The target was a HutD/Ves family protein from Ideonella.

Target sequence: MTPRLIPLQSRPAQAWRNGGGQTRELLAWPEAVDWRLRISVADVAQEGPFSLYPGVQRHLAVWQGAGLALHREEGGAEPITLTPSSPAWAFEGEWRISASLLDGPVRDLNLMCRGLPGELRPAVAGHLFAPAHRAAGLFATQPGVCWARPGAGGGDLLSWPLRAETLCWFDAAPAEIWWAPDLMPLGPGPSAWWLSADMKDE

Starting binder sequence: MEYDETVRVRVPLGGKNFPFTLYFIETDDGIQARIRVEDEDDLSKKEFREAFNALASFANSKLRALRERRRRRRRR

All structures and binding effects described here were predicted computationally, and none was measured experimentally.

## Variant 1: Phe52Tyr

The starting binder served as the template, the best design so far, against which variants were compared. Phe52Tyr added a hydroxyl to a ring on the binder's helix that packed against the target's Trp147, Leu157 and Trp178. The mutation counted as a heavy loss for predicted binding. Tyrosine kept only the Trp178 contact, suggesting that this hydrophobic site could not accommodate the extra polar group without displacing the ring.

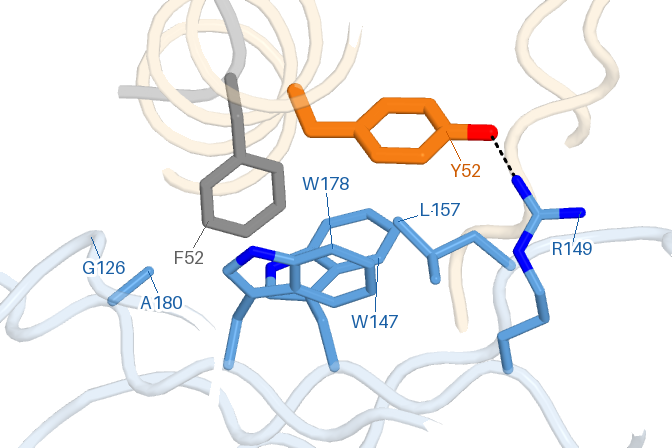
Phe52Tyr, with the old side chain in gray, the new one in orange, and target residues, including Trp147, Leu157 and Trp178, in blue. The close-ups each come from a single predicted structure, whose polar contacts are dashed; the text counts only contacts that most of the models share.

## Variant 2: Arg34His

Arg34His altered the binder's third strand, where arginine lay against the target's Leu158. The effect on predicted binding was strongly detrimental. Histidine still touched Leu158, and the binder's Gln32 gained a hydrogen bond to the backbone of target Ser159, so the contacts did not explain the decline. Losing a positive charge near the target's Asp156 may have contributed.

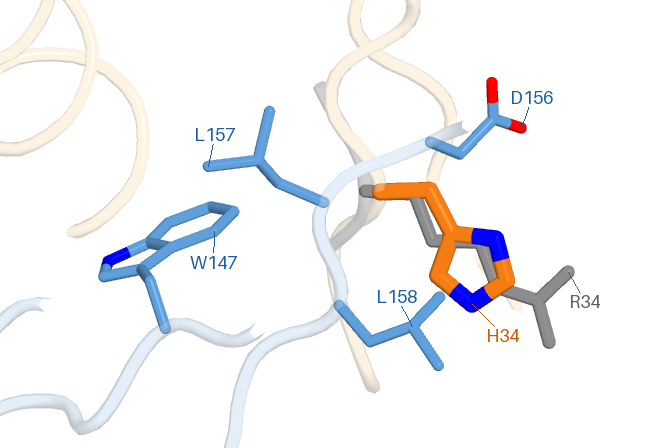
Arg34His with target residues Asp156, Leu157 and Leu158.

## Variant 3: Phe52Gly

Phe52Gly removed the binder ring that contacted the target's Trp147, Leu157 and Trp178. Predicted affinity turned out far lower, and the variant could not be placed reliably on the target. Glycine probably left a cavity and may also have destabilized the helix. Together with the tyrosine result, this pointed to a need for a large, wholly nonpolar side chain.

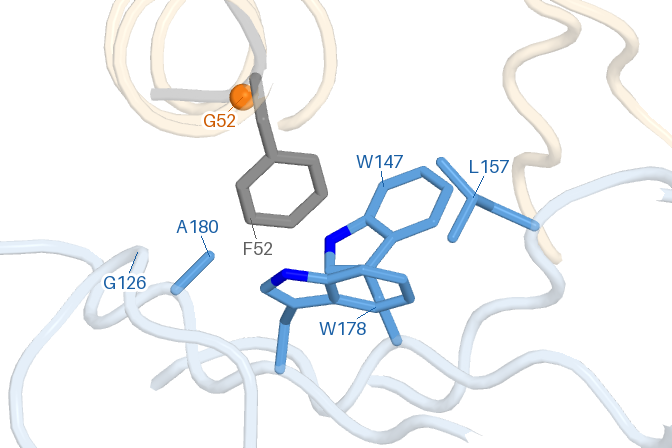
Phe52Gly overlaid on the template's pose, with target residues Trp147, Leu157 and Trp178.

## Variant 4: Ala33Glu

Ala33Glu introduced an acid into the binder's third strand. The alanine rested on the target's Trp147, and its backbone hydrogen-bonded to target Ser159. With this mutation, modelled binding came out weaker than for the template. All of these contacts persisted, so the penalty may have come from holding a larger, charged group against the tryptophan ring, partly shielded from water.

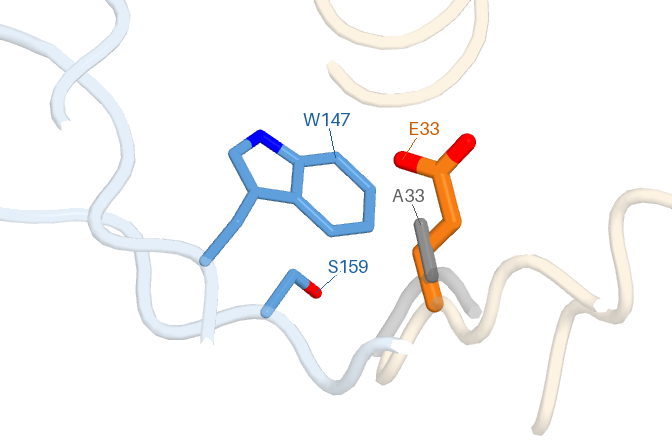
Ala33Glu with target residues Trp147 and Ser159.

## Variant 5: Glu40Leu

Glu40Leu replaced a binder loop residue that formed a salt bridge with the target's Arg149. The change was predicted to hurt binding. Leucine packed against Arg149 but could not pair with its charge, and the nonpolar contact was apparently a poor substitute.

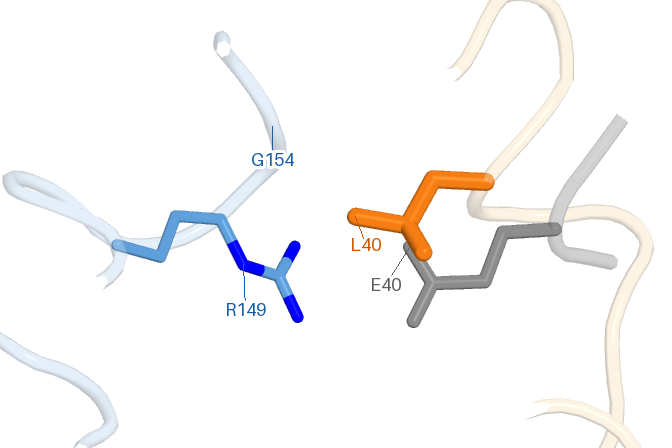
Glu40Leu with target residues Arg149 and Gly154.

## Variant 6: Ile35Val

Ile35Val shortened a side chain on the binder's third strand by one carbon. The isoleucine touched the target's Trp147 and Leu157 and shared a backbone hydrogen bond with the latter. The mutation was judged neutral for predicted binding, and the template was retained. Valine preserved every contact, probably because it too is nonpolar, β-branched and well suited to a strand.

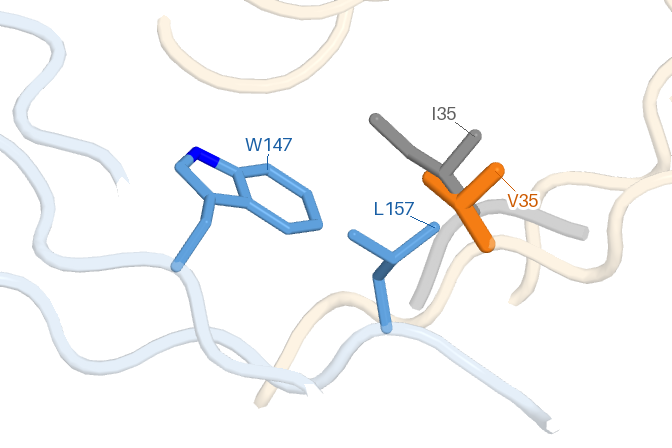
Ile35Val with target residues Trp147 and Leu157.

## Variant 7: Gln32Gly

Gln32Gly removed a side chain on the binder's third strand that only grazed the target's Ser159 and Trp160. The computed effect on binding was unfavorable. Glycine kept just a marginal contact with Ser159. On the binder's helix, Asn60 left target Val145 and gained a hydrogen bond to the backbone of target Pro181, while Arg64 lost its salt bridge to target Asp182. A more flexible strand may have let the binder shift.

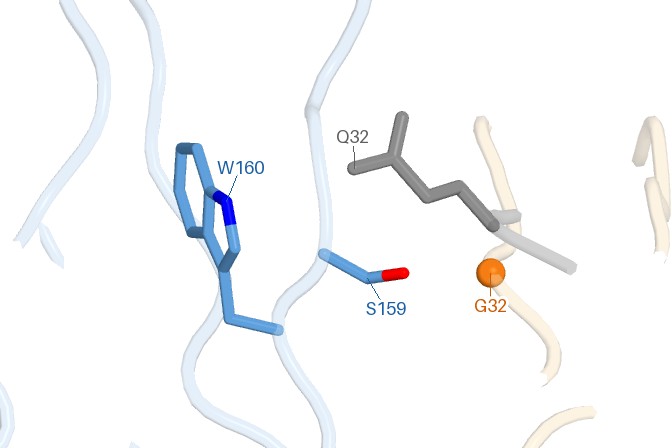
Gln32Gly with target residues Ser159 and Trp160.

## Variant 8: Ala59Arg

Ala59Arg placed a long, positively charged side chain on the binder's helix, where alanine sat against the target's Trp147. Predicted affinity fell sharply, and no dependable bound arrangement emerged. Arginine can stack on tryptophan, but a site this close to the ring probably left it too little room.

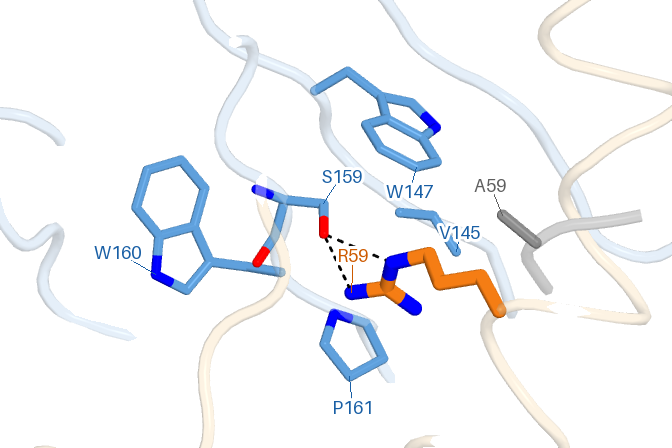
Ala59Arg with target residues Val145, Trp147, Ser159 and Pro161.

## Variant 9: Gln32Ala

Gln32Ala trimmed to a methyl group the binder glutamine that lightly touched the target's Ser159 and Trp160. With alanine, predicted binding came out weaker than the template's. Only a faint contact with Ser159 remained. Since alanine and glycine both fell short, glycine's flexibility could not be the whole explanation. Glutamine's reach may have mattered, given the hydrogen bond it made to the Ser159 backbone in the Arg34His variant.

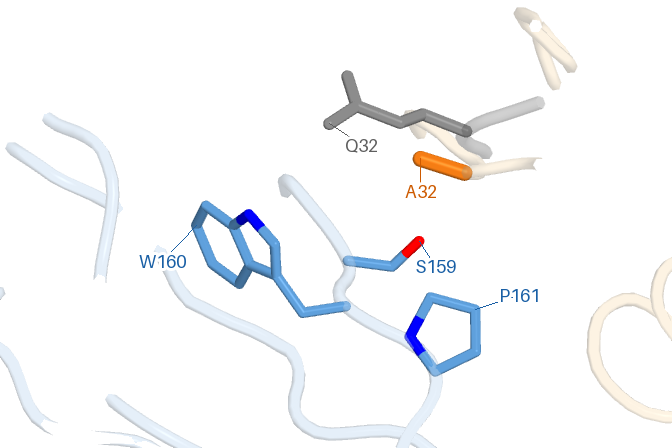
Gln32Ala with target residues Ser159, Trp160 and Pro161.

## Variant 10: Ala33Asp

Ala33Asp put a short acidic side chain at the binder position that packed on the target's Trp147 and paired through its backbone with target Ser159. The change appeared to hurt predicted binding severely, leaving the binder's placement uncertain. Aspartate holds its charge closer to the backbone than glutamate does and is less suited to strands, which may explain why it fared worse.

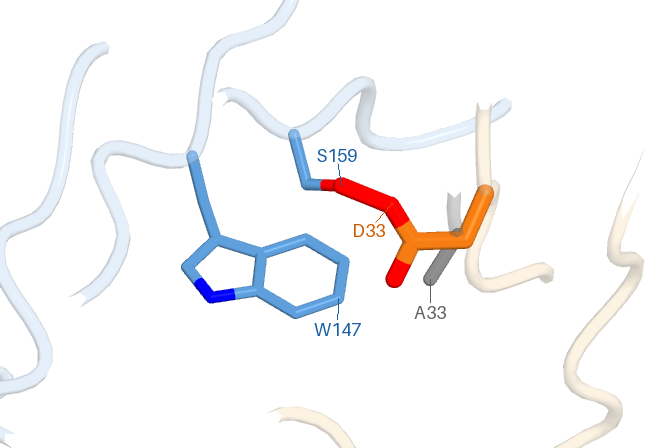
Ala33Asp with target residues Trp147 and Ser159.

## Variant 11: Ala59Lys

Ala59Lys exchanged the binder helix alanine facing the target's Trp147 for a flexible, basic residue. It amounted to a major loss in modelled binding and, like arginine, gave no trustworthy complex. The two results suggested a tight, nonpolar site, although they did not separate the cost of size from that of charge.

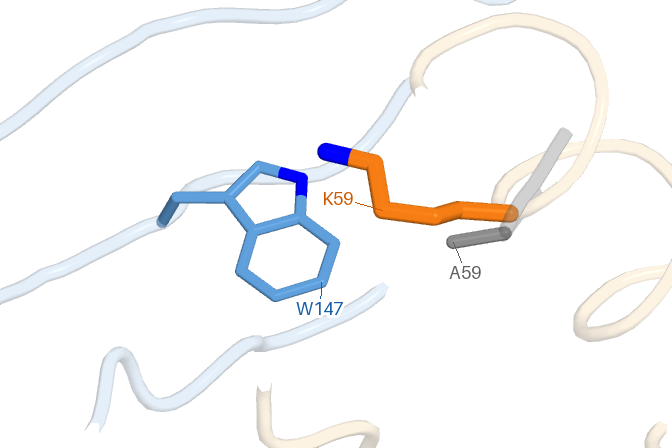
Ala59Lys with target residue Trp147.

## Variant 12: Phe48Lys

Phe48Lys replaced an aromatic residue on the binder's helix that packed against the target's Trp178. The effect on predicted binding was detrimental. Lysine made no persistent contact with the target, presumably favoring water over the tryptophan surface. The penalty was smaller than for either mutation of the binder's Phe52, consistent with a more peripheral role.

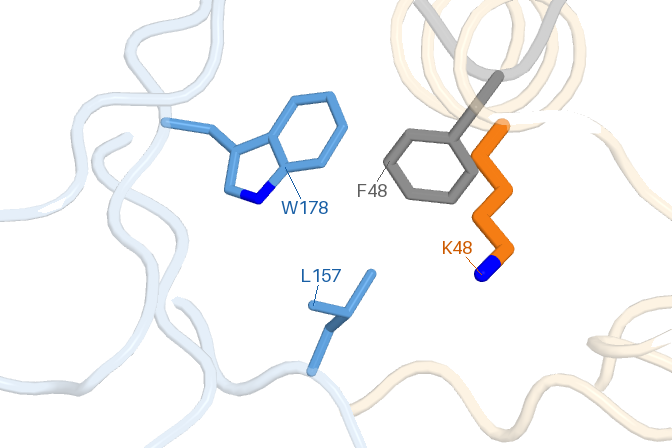
Phe48Lys with target residues Leu157 and Trp178.

## Variant 13: Ala33Ser

Ala33Ser added a hydroxyl to the binder alanine that lay on the target's Trp147 and was hydrogen-bonded to target Ser159. Computed affinity turned out lower. Serine retained the packing and backbone hydrogen bonds, so no lost contact accounted for the drop. Because even this small, uncharged replacement was unfavorable, polarity beside Trp147 was the likeliest problem shared by serine, glutamate and aspartate.

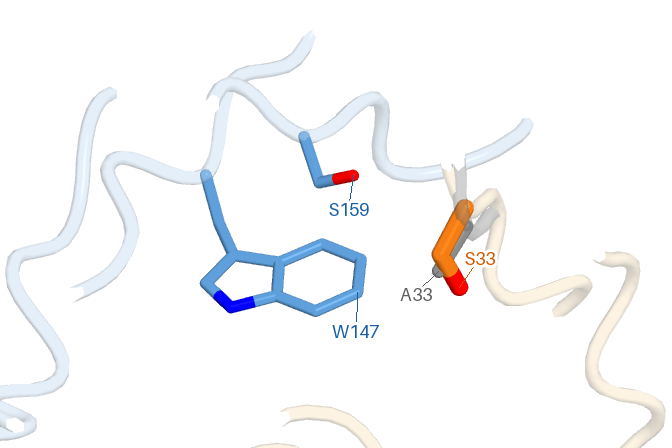
Ala33Ser with target residues Trp147 and Ser159.

## Variant 14: Ala56Met

Ala56Met lengthened a side chain on the binder's helix that scarcely reached the target's Trp147 and Ala180. With methionine, predicted binding came out stronger than for the template, and this variant became the new template. Met56 packed against the target's Gly126, Trp147, Trp178 and Ala180. Its flexible, nonpolar chain probably filled space that alanine had left empty, extending the hydrophobic cluster around the binder's Phe52.

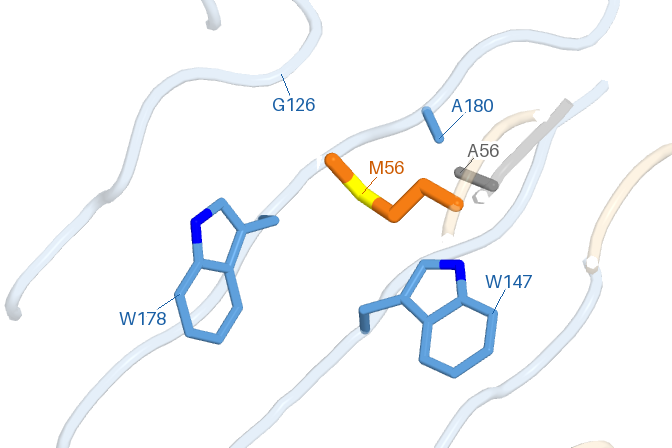
Ala56Met with target residues Gly126, Trp147, Trp178 and Ala180.

## Variant 15: Leu63Ala

Leu63Ala, made on the template carrying Met56, shortened a binder helix residue that packed on the target's Val145. The change was predicted to help binding and was kept. Alanine had no lasting target contact, and the binder's Met56 lost its contact with target Trp178. However, the binder's Asp29 now touched target Leu5, and its Arg34 gained packing and a salt bridge with target Asp156. Removing bulk may have let the binder settle differently, although the contacts at position 63 alone did not explain the gain.

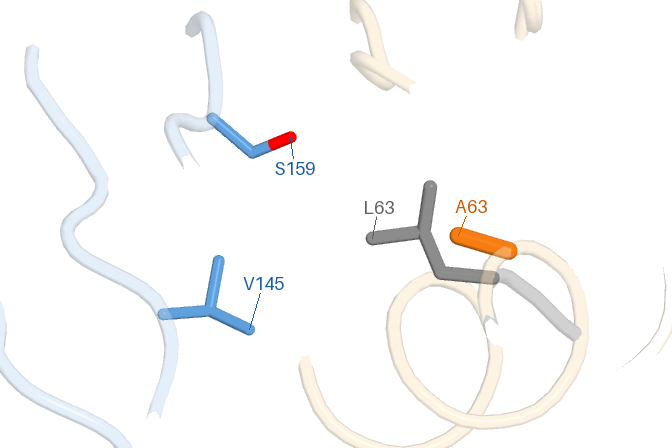
Leu63Ala with target residues Val145 and Ser159.

## Final design and target preferences

The best design combined Ala56Met and Leu63Ala. Its predicted binding was far better than that of the starting binder, and its interface was modelled with confidence.

Final binder sequence: MEYDETVRVRVPLGGKNFPFTLYFIETDDGIQARIRVEDEDDLSKKEFREAFNALMSFANSKARALRERRRRRRRR

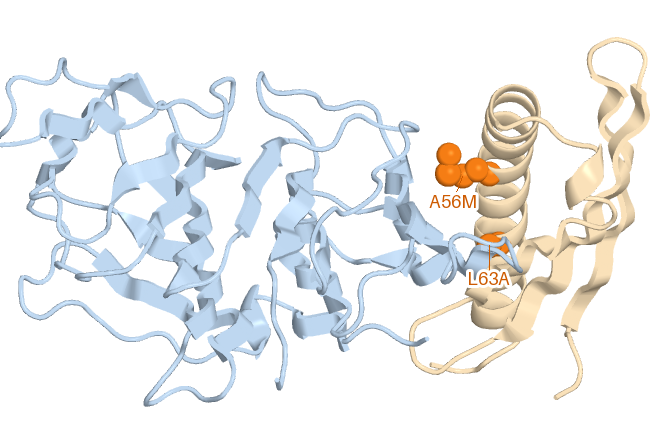
The final complex, with the target in pale blue, the binder in pale orange, and side chains that differ from the start as orange spheres.

The predictions favored a binder that paired its third strand with the target's, through backbone hydrogen bonds from binder Ala33 to target Ser159 and binder Ile35 to target Leu157, while covering the target's Trp147, Leu157 and Trp178 with nonpolar side chains. The preferred size depended on the binder position: phenylalanine at 48 and 52, methionine at 56, isoleucine or valine at 35, and alanine at 33 and 59. At 63, alanine was preferred to leucine despite giving up a contact.

Around this core, the final model matched opposite charges. The binder's Arg34 and Arg36 paired with target Asp156, its Glu40 with target Arg149, and its Arg64 with target Asp182. The binder's Gln32 and Asn60 added hydrogen bonds to the target's Ser159 backbone and Trp147, respectively. Of these polar binder residues, only Gln32, Arg34 and Glu40 were mutated, and each was preferred to its replacements.

The predictions argued against shortening the binder's Gln32, removing the charge at 34 or 40, or giving up the ring at 48 or 52. Most consistently, they disfavored polar or charged groups facing the target's tryptophans from binder positions 33, 48, 52 and 59, where at 33 and 52 even one added hydroxyl was costly.